Biochemist: Which surface of the target, a SpoIIAA-like protein from Pontibacter, does this 74-residue minibinder cover?

Target: MIIPNKFLKLDYNPTKDILLVDWPNMHSYTLPEVTYIINEVVETVRSYDIKRILTDTRQSKVTVPMEEYAGIINNLALQLASTRLQKFAKLKTPDPDRETISSNAAALVVGSIMYRSFESMEEAIEWLVES

Starting binder: SKKEKKEEKKKLKARLKRLKAFKKREKKQYKENLKIAKKFPNYKQLEKLLKDHHKTNIAALDELIAEVKEKLKQ

Here is the predicted structure of the unmutated complex.
Amino acid sequence: MIIPNKFLKLDYNPTKDILLVDWPNMHSYTLPEVTYIINEVVETVRSYDIKRILTDTRQSKVTVPMEEYAGIINNLALQLASTRLQKFAKLKTPDPDRETISSNAAALVVGSIMYRSFESMEEAIEWLVES
Amino acid sequence: SKKEKKEEKKKLKARLKRLKAFKKREKKQYKENLKIAKKFPNYKQLEKLLKDHHKTNIAALDELIAEVKEKLKQ
């Protein structure tokens, strides 16, 4: 099921309760624009009471400085912790700084949301549907 | 041309509306994040991180809003 969004590809599987988020290339976006786009994920999770996310950032590029980007990702993690989201799976980017930022943000909300980063879509989906 | 000037002004007005909406959402998100952060034992560290991001994001938004408003005066 495709959920309409101006910036994001949002594909929700209600049977598995997995939201697939395909991130756009954000190389030309400002800090407030990236902040807004990422917050659209939180609003979707709330509106559909989503329990599992699979995010694909493999083709997404960001030019926002990494310190500012970390602030965005920390805010995302805290906002998701206020929802009923249980699991967040990420397909790895080639950028080690972005991987570190994601791990650090997940650590802020340990006990609320389980987080893992994966090389393959199949492994991520298997983990997401585990009890 | 007169058509191009009208179209640019329309685009600028639409962008201004979006930036104001982004600022409103940022303020709401900040308040919510502060409430969520209180659930965690490292609240003081989280409060500092959230406040720094909020200040940076609001400053960027205010600068962009001012730029668009100035262009609309031309």
């Amino acid at each position: 099921m495709i959920i309409p969004n101006k910036f994001l590809k949002l594909d929700y599987n209600p049977t598995k309760d997995i939201l697939l988020v395909d991130w756009p290339n954000m190389h030309s976006y400002t800090l407030p624009e990236v902040t807004y786009i990422i917050n659209e994920v939180v609003e979707t999770v709330r509106s559909y009471d989503i329990k599992r996310i699979l995010t694909d950032t493999r083709q997404s590029k960001v030019t926002v400085p990494m310190e500012e980007y970390a602030g965005i990702i920390n805010n995302l993690a805290l906002q998701l912790a206020s929802t009923r989201l249980q699991k967040f799976a990420k397909l790895k980017t080639p950028d080690p700084d972005r991987e570190t930022i994601s791990s650090n943000a997940a650590a802020l909300v340990v006990g609320s949301i389980m987080y893992r980063s994966f090389e393959s879509m199949e492994e991520a989906i298997e983990w997401l549907v585990e009890s | 041309s007169k058509k191009e000037k009208k179209e640019e002004k329309k685009k600028l007005k639409a962008r201004l509306k979006r930036l104001k909406a982004f600022k409103k959402r940022e303020k709401k998100q900040y308040k919510e994040n502060l409430k969520i952060a209180k659930k965690f034992p490292n609240y003081k560290q989280l409060e500092k991180l959230l406040k720094d991001h909020h200040k940076t994001n609001i400053a960027a938004l205010d600068e962009l809003i001012a730029e668009v408003k100035e262009k609309l005066k031309q």

Structural biologist: Its two helices and connecting loop lie across a mostly helical face, running from the target's Pro32 and Tyr36 past Asn75 to Leu78 and Val109. All structures and binding outcomes here are computed, with nothing measured.

Biochemist: The first step makes the binder mutations Glu26→Lys, Glu32→Tyr and Asn33→Phe. What happens?

Structural biologist: Predicted binding is far weaker, and the binder cannot be placed reliably. Asn33 originally hydrogen-bonds to target Asn75, which phenylalanine cannot do. That may matter, but the three mutations are not separated.

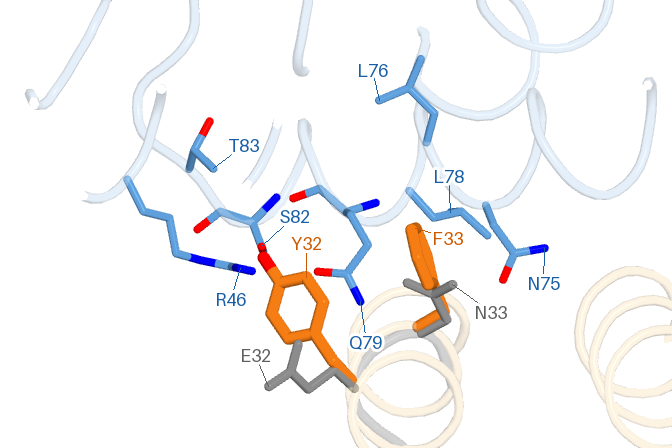
Asn33→Phe and Glu32→Tyr overlaid on the earlier pose near target Asn75 and Gln79, with old side chains gray, new ones orange and target residues blue. Only one of the repeated predictions is pictured each time, with dashes for its possible hydrogen bonds; the description keeps to bonds found in a majority of the models.

Biochemist: Back on the starting design, what about Ala60→Ser?

Structural biologist: Predicted affinity increases, making this the running best. Both side chains rest against target Pro32 from the second helix, so the contacts leave the gain unexplained.

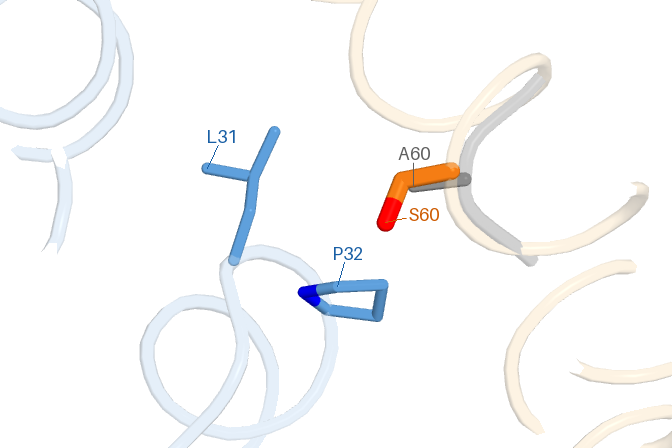
Ala60→Ser beside target Leu31 and Pro32.

Biochemist: With Ser60 kept, how does Glu26→Leu fare?

Structural biologist: It is computed to be strongly unfavorable and is dropped. Glu26, on the first helix, only grazes target Thr35, and the variant has no dependable pose to show what goes wrong.

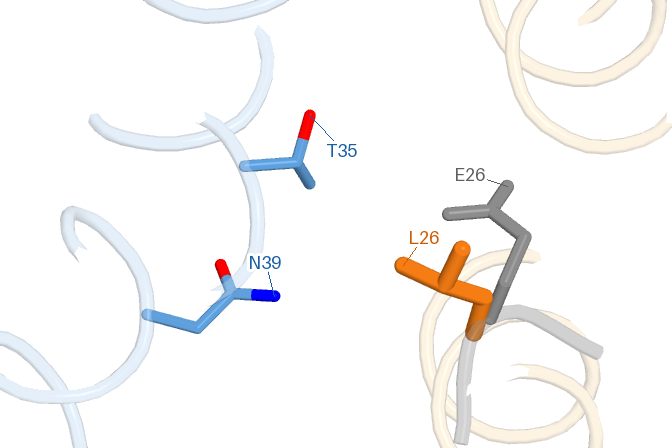
Glu26→Leu near target Thr35 and Asn39.

Biochemist: And Leu50→Val, on the second helix?

Structural biologist: Predicted binding is stronger, so valine stays. Leucine sits against target Leu78, whereas valine just brushes it and Asn75. Binder Leu49 now meets target Asn74 and binder His53 meets target Thr35, although binder Gln29 loses its hydrogen bond to target Asn39. Perhaps the smaller side chain lets the helix settle differently.

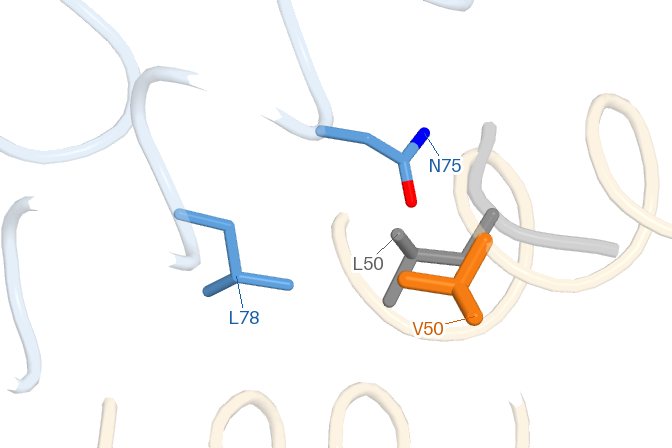
Leu50→Val beside target Asn75 and Leu78.

Biochemist: What comes of Arg18→Trp, Phe22→Ile and His53→Leu together?

Structural biologist: They are expected to enhance affinity, and all carry forward. Arg18 has no steady partner, but tryptophan lies against target Phe7 and Tyr36 and hydrogen-bonds to Glu33. Ile22 keeps the contacts with target Glu33 and Tyr36 and adds Pro32. Leu53 trades target Thr35 for Leu31 while retaining Gly71, Ile72 and Asn75. Better nonpolar coverage is a plausible reason, though no single mutation can take the credit.

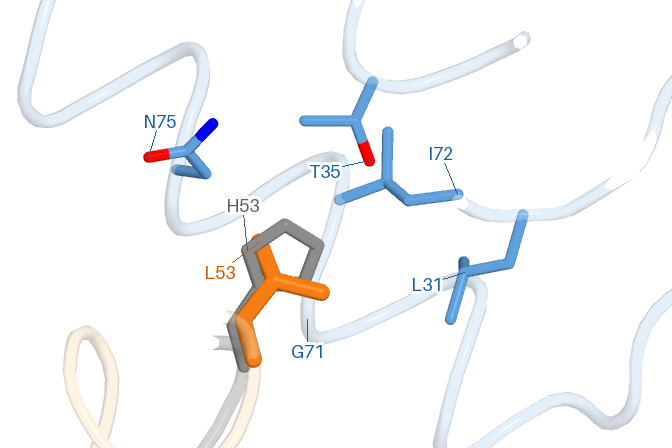
His53→Leu among target Leu31, Thr35, Gly71, Ile72 and Asn75.

Biochemist: What if that position changes again, Leu53→Gln?

Structural biologist: Predicted affinity decreases, so leucine remains. Glutamine still touches target Gly71 and Asn75 but loses Leu31 and Ile72, and binder Asn57 loses its packing and its hydrogen bond to target Thr35. A polar amide seems less suited to this hydrophobic patch.

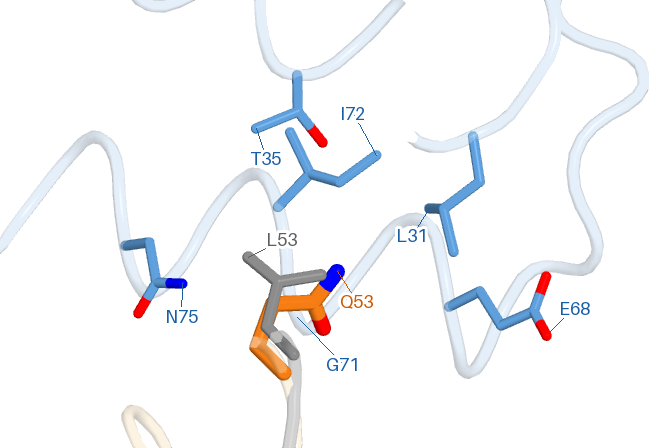
Leu53→Gln near target Leu31, Gly71, Ile72 and Asn75.

Biochemist: How does the step with Glu26→Leu, Asn57→Val and Leu61→Ala turn out?

Structural biologist: It is computed to be favorable and becomes the running best. Leu26 engages target Pro32, Thr35 and Tyr36, where glutamate hardly reaches. Val57 replaces a hydrogen bond to target Thr35 with packing, and Ala61 still touches target Pro32. Glu26→Leu alone is strongly unfavorable in the earlier design, so its effect apparently depends on its surroundings. The accompanying mutations may make room for it, or those kept in between may help.

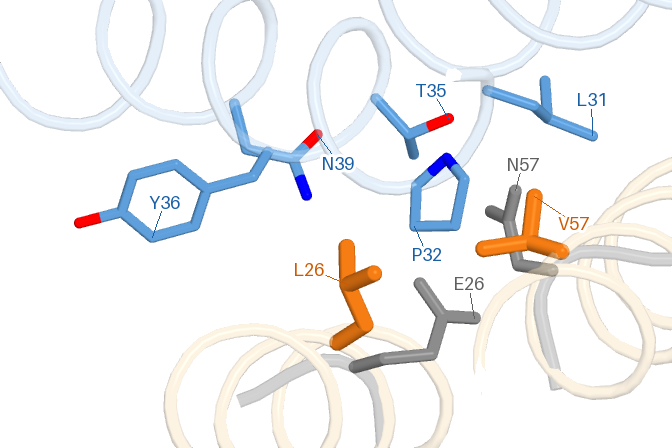
Asn57→Val and Glu26→Leu around target Leu31, Pro32, Thr35 and Tyr36.

Biochemist: From there, what do Phe40→Met, Ala61→Lys and Leu64→Phe do?

Structural biologist: Predicted affinity decreases sharply, with no trustworthy pose. In the running best, the loop's Phe40 covers target Leu78, Ala81 and Val109, while Ala61 and Leu64 adjoin target Pro32. Losing the loop's ring or crowding that proline could be responsible.

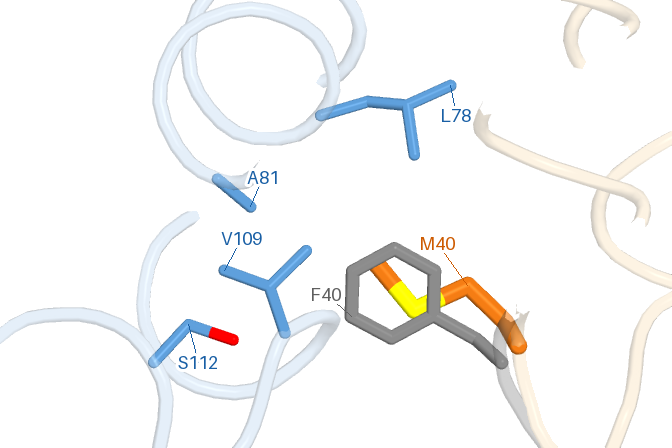
Phe40→Met overlaid on the earlier pose near target Leu78, Ala81 and Val109.

Biochemist: And Ile22→Phe, Arg25→Tyr and Val57→Tyr?

Structural biologist: Predicted binding is much weaker, and the binder's placement is uncertain. The original side chains line the target's stretch from Leu31 to Tyr36. Three aromatic rings may overfill that space, particularly in place of the small Val57, but this is inference.

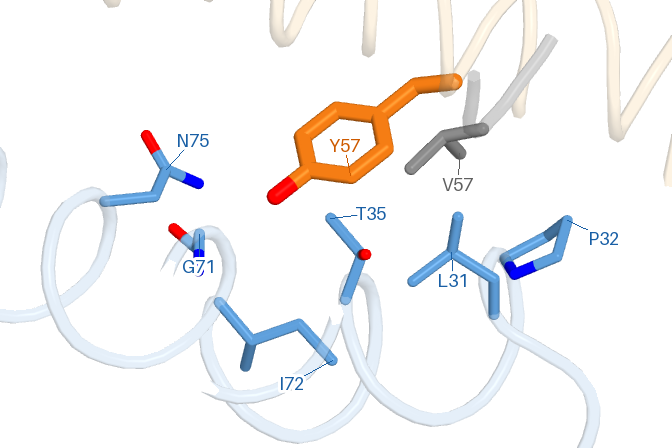
Val57→Tyr near target Leu31, Pro32 and Thr35.

Biochemist: What does Leu49→Ile do?

Structural biologist: Predicted affinity is essentially unchanged, and the running best stands. Either isomer leans on target Leu108 from the second helix.

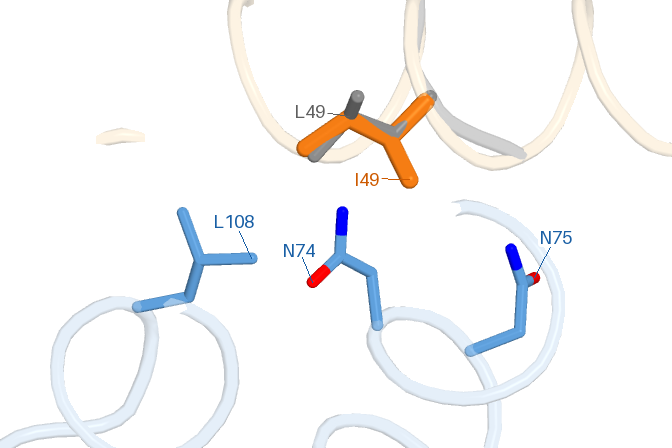
Leu49→Ile beside target Asn74, Asn75 and Leu108.

Biochemist: And Leu49→Arg?

Structural biologist: Predicted binding again holds level, so Leu49 stays. Arginine also reaches target Leu108, presumably through its aliphatic stem. Binder Asn33 and Leu53 lose their contacts with target Asn75 at no evident cost.

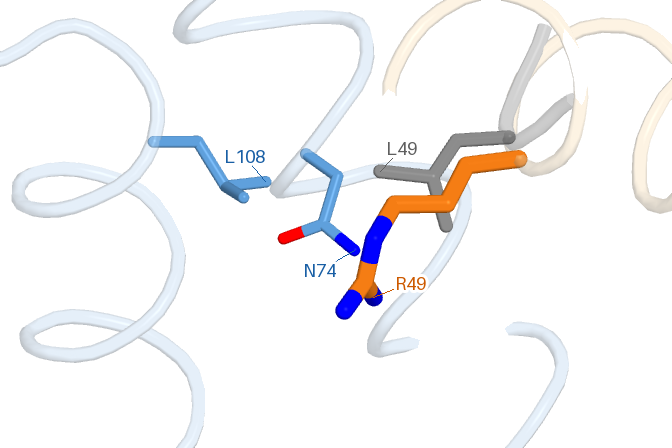
Leu49→Arg beside target Asn74 and Leu108.

Biochemist: How about Lys5→Thr?

Structural biologist: It is computed to be neutral and is not kept. Neither residue, early in the first helix, makes lasting contact with the target.

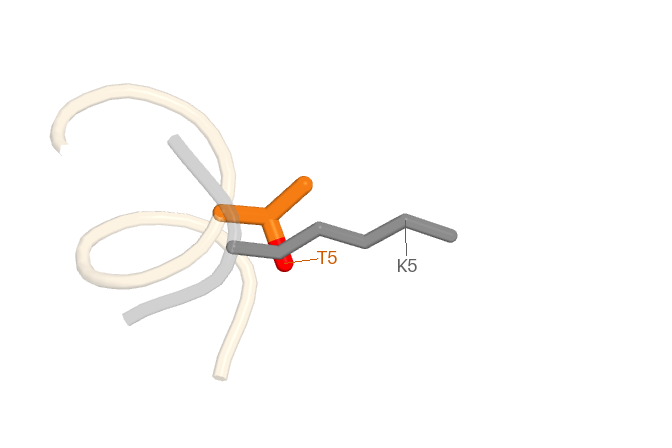
Lys5→Thr, with no target residue close enough to draw.

Biochemist: What follows from Leu26→Asn, Asn33→Ser and Leu53→Trp?

Structural biologist: This step is expected to reduce affinity greatly. Asn26 retains target Thr35 but gives up Pro32 and Tyr36, and Ser33 hydrogen-bonds to target Gln79 instead of Asn75. Trp53 adds target Leu31 and Glu68, yet binder Phe40 slips off target Leu78. The larger ring seemingly cannot compensate for lost packing, and may itself disturb the fit.

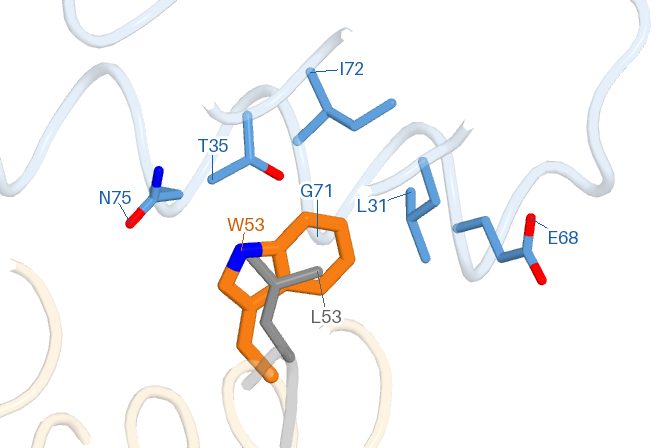
Leu53→Trp among target Leu31, Glu68, Gly71, Ile72 and Asn75.

Biochemist: Where do Arg25→Tyr, Leu26→Val and Leu64→Ile lead?

Structural biologist: To weaker predicted binding. Tyr25 stays on target Tyr36 and adds a hydrogen bond to Asn39, and Ile64 keeps leucine's partners, target Thr30 and Pro32. The shorter Val26, however, loses steady contact with the target, which may outweigh the new bond.

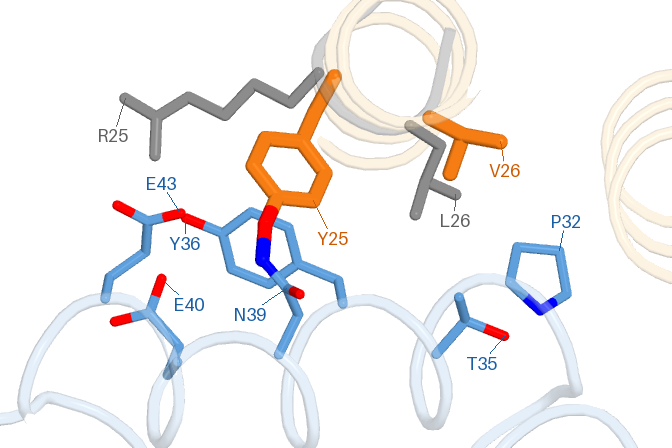
Arg25→Tyr and Leu26→Val near target Pro32, Thr35, Tyr36 and Asn39.

Biochemist: What is the effect of Phe40→Asp, in the loop?

Structural biologist: Predicted affinity decreases steeply. Aspartate keeps none of the ring's contacts with target Leu78, Ala81 and Val109. Hydrogen bonds also vanish between binder Asn42 and the backbone of target Leu108, and between binder Gln29 and target Gln79. A short, charged side chain probably cannot anchor the loop on this nonpolar patch.

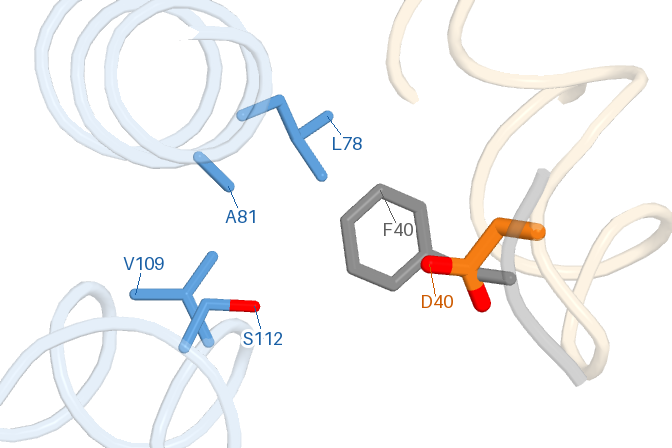
Phe40→Asp near target Leu78, Ala81, Val109 and Ser112.

Biochemist: And Lys73→Ala?

Structural biologist: Predicted binding is about the same, leaving the running best in place. This end of the second helix has no steady target contact with either residue.

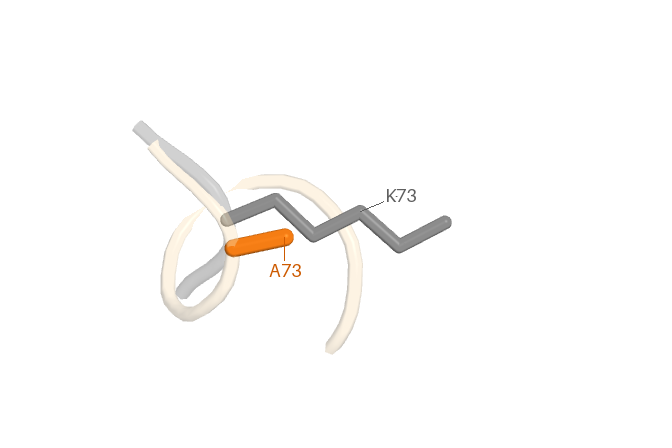
Lys73→Ala, with no target residue near enough to show.

Biochemist: How do Trp18→Phe, Thr56→Pro and Leu64→Gln fare?

Structural biologist: The combination is computed to be highly unfavorable. Phe18 preserves tryptophan's packing but lacks its hydrogen bond to target Glu33. Pro56 loses target Glu68 and scarcely reaches Leu31, while Gln64 hydrogen-bonds to target Thr30 but leaves Pro32. Binder Arg25 gains a salt bridge to target Glu40, but binder Leu26 loses target Pro32 and Tyr36. Proline may distort the second helix, though its effect is not isolated.

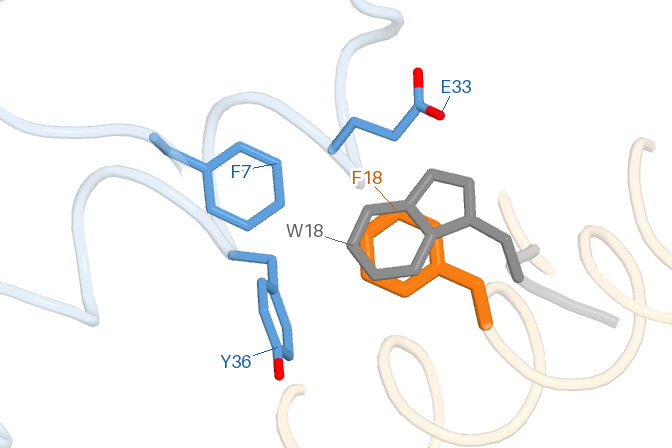
Trp18→Phe beside target Phe7, Glu33 and Tyr36.

Biochemist: What about Leu26→Tyr, Leu53→Thr and Val57→Met?

Structural biologist: Predicted binding is weaker. Tyr26 loses target Tyr36, Thr53 holds only target Gly71, and Met57 merely skims a surface that valine fits against. Binder Trp18 also shifts toward target Pro32, losing Phe7 and the hydrogen bond to Glu33. Together these suggest a poorer match in shape.

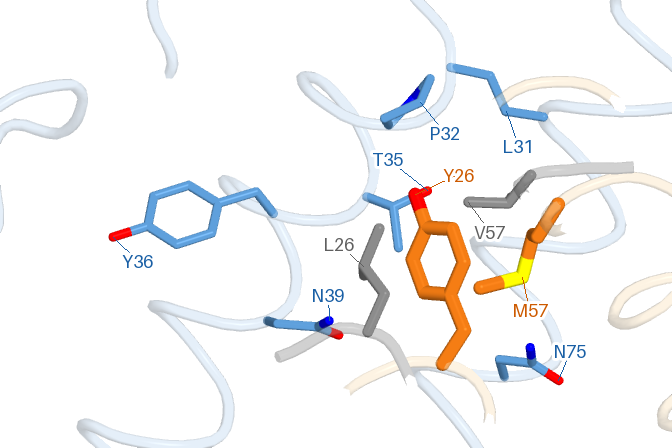
Leu26→Tyr and Val57→Met around target Leu31, Pro32, Thr35 and Tyr36.

Biochemist: Which design is best overall?

Structural biologist: The one from the seventh step, carrying Arg18→Trp, Phe22→Ile, Glu26→Leu, Leu50→Val, His53→Leu, Asn57→Val, Ala60→Ser and Leu61→Ala. Its predicted binding is far stronger than the starting design's, and its interface is modelled with confidence.

Final binder: SKKEKKEEKKKLKARLKWLKAIKKRLKKQYKENLKIAKKFPNYKQLEKLVKDLHKTVIASADELIAEVKEKLKQ

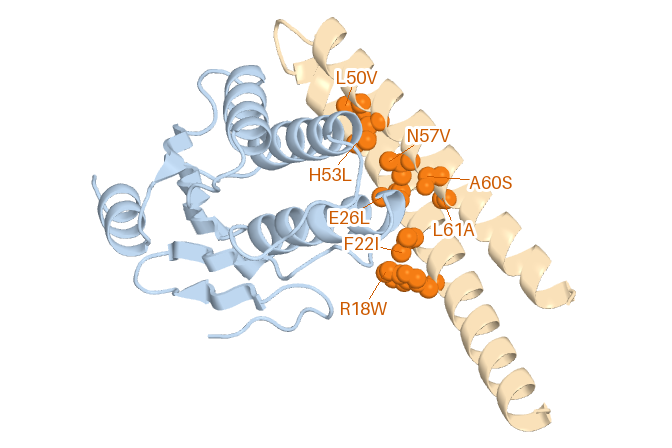
The final complex, with the target pale blue, the binder pale orange and side chains that differ from the start as orange spheres.

Biochemist: So what does this target want from a binder?

Structural biologist: The predictions favor closely fitted nonpolar side chains. The binder's Trp18, Ile22, Leu26 and Val57 cover the target's stretch from Leu31 to Tyr36, with small Ser60 and Ala61 alongside, though most of these arrive in groups. Leucine at binder position 53 suits target Gly71 and Ile72, phenylalanine at 40 suits target Leu78, Ala81 and Val109, and valine is preferred to leucine at 50. Hydrogen bonds from binder Trp18, Gln29, Asn33 and Asn42 supplement the packing, while positions 5, 49 and 73 tolerate the mutations tried.

The predictions disfavor aspartate at binder position 40 and glutamine at 53. With less certainty about the individual cause, they also disfavor combinations that shorten Leu26, put bulky residues at 57 or 64, or introduce proline into the second helix. An added hydrogen bond or salt bridge does not appear to repay lost hydrophobic fit.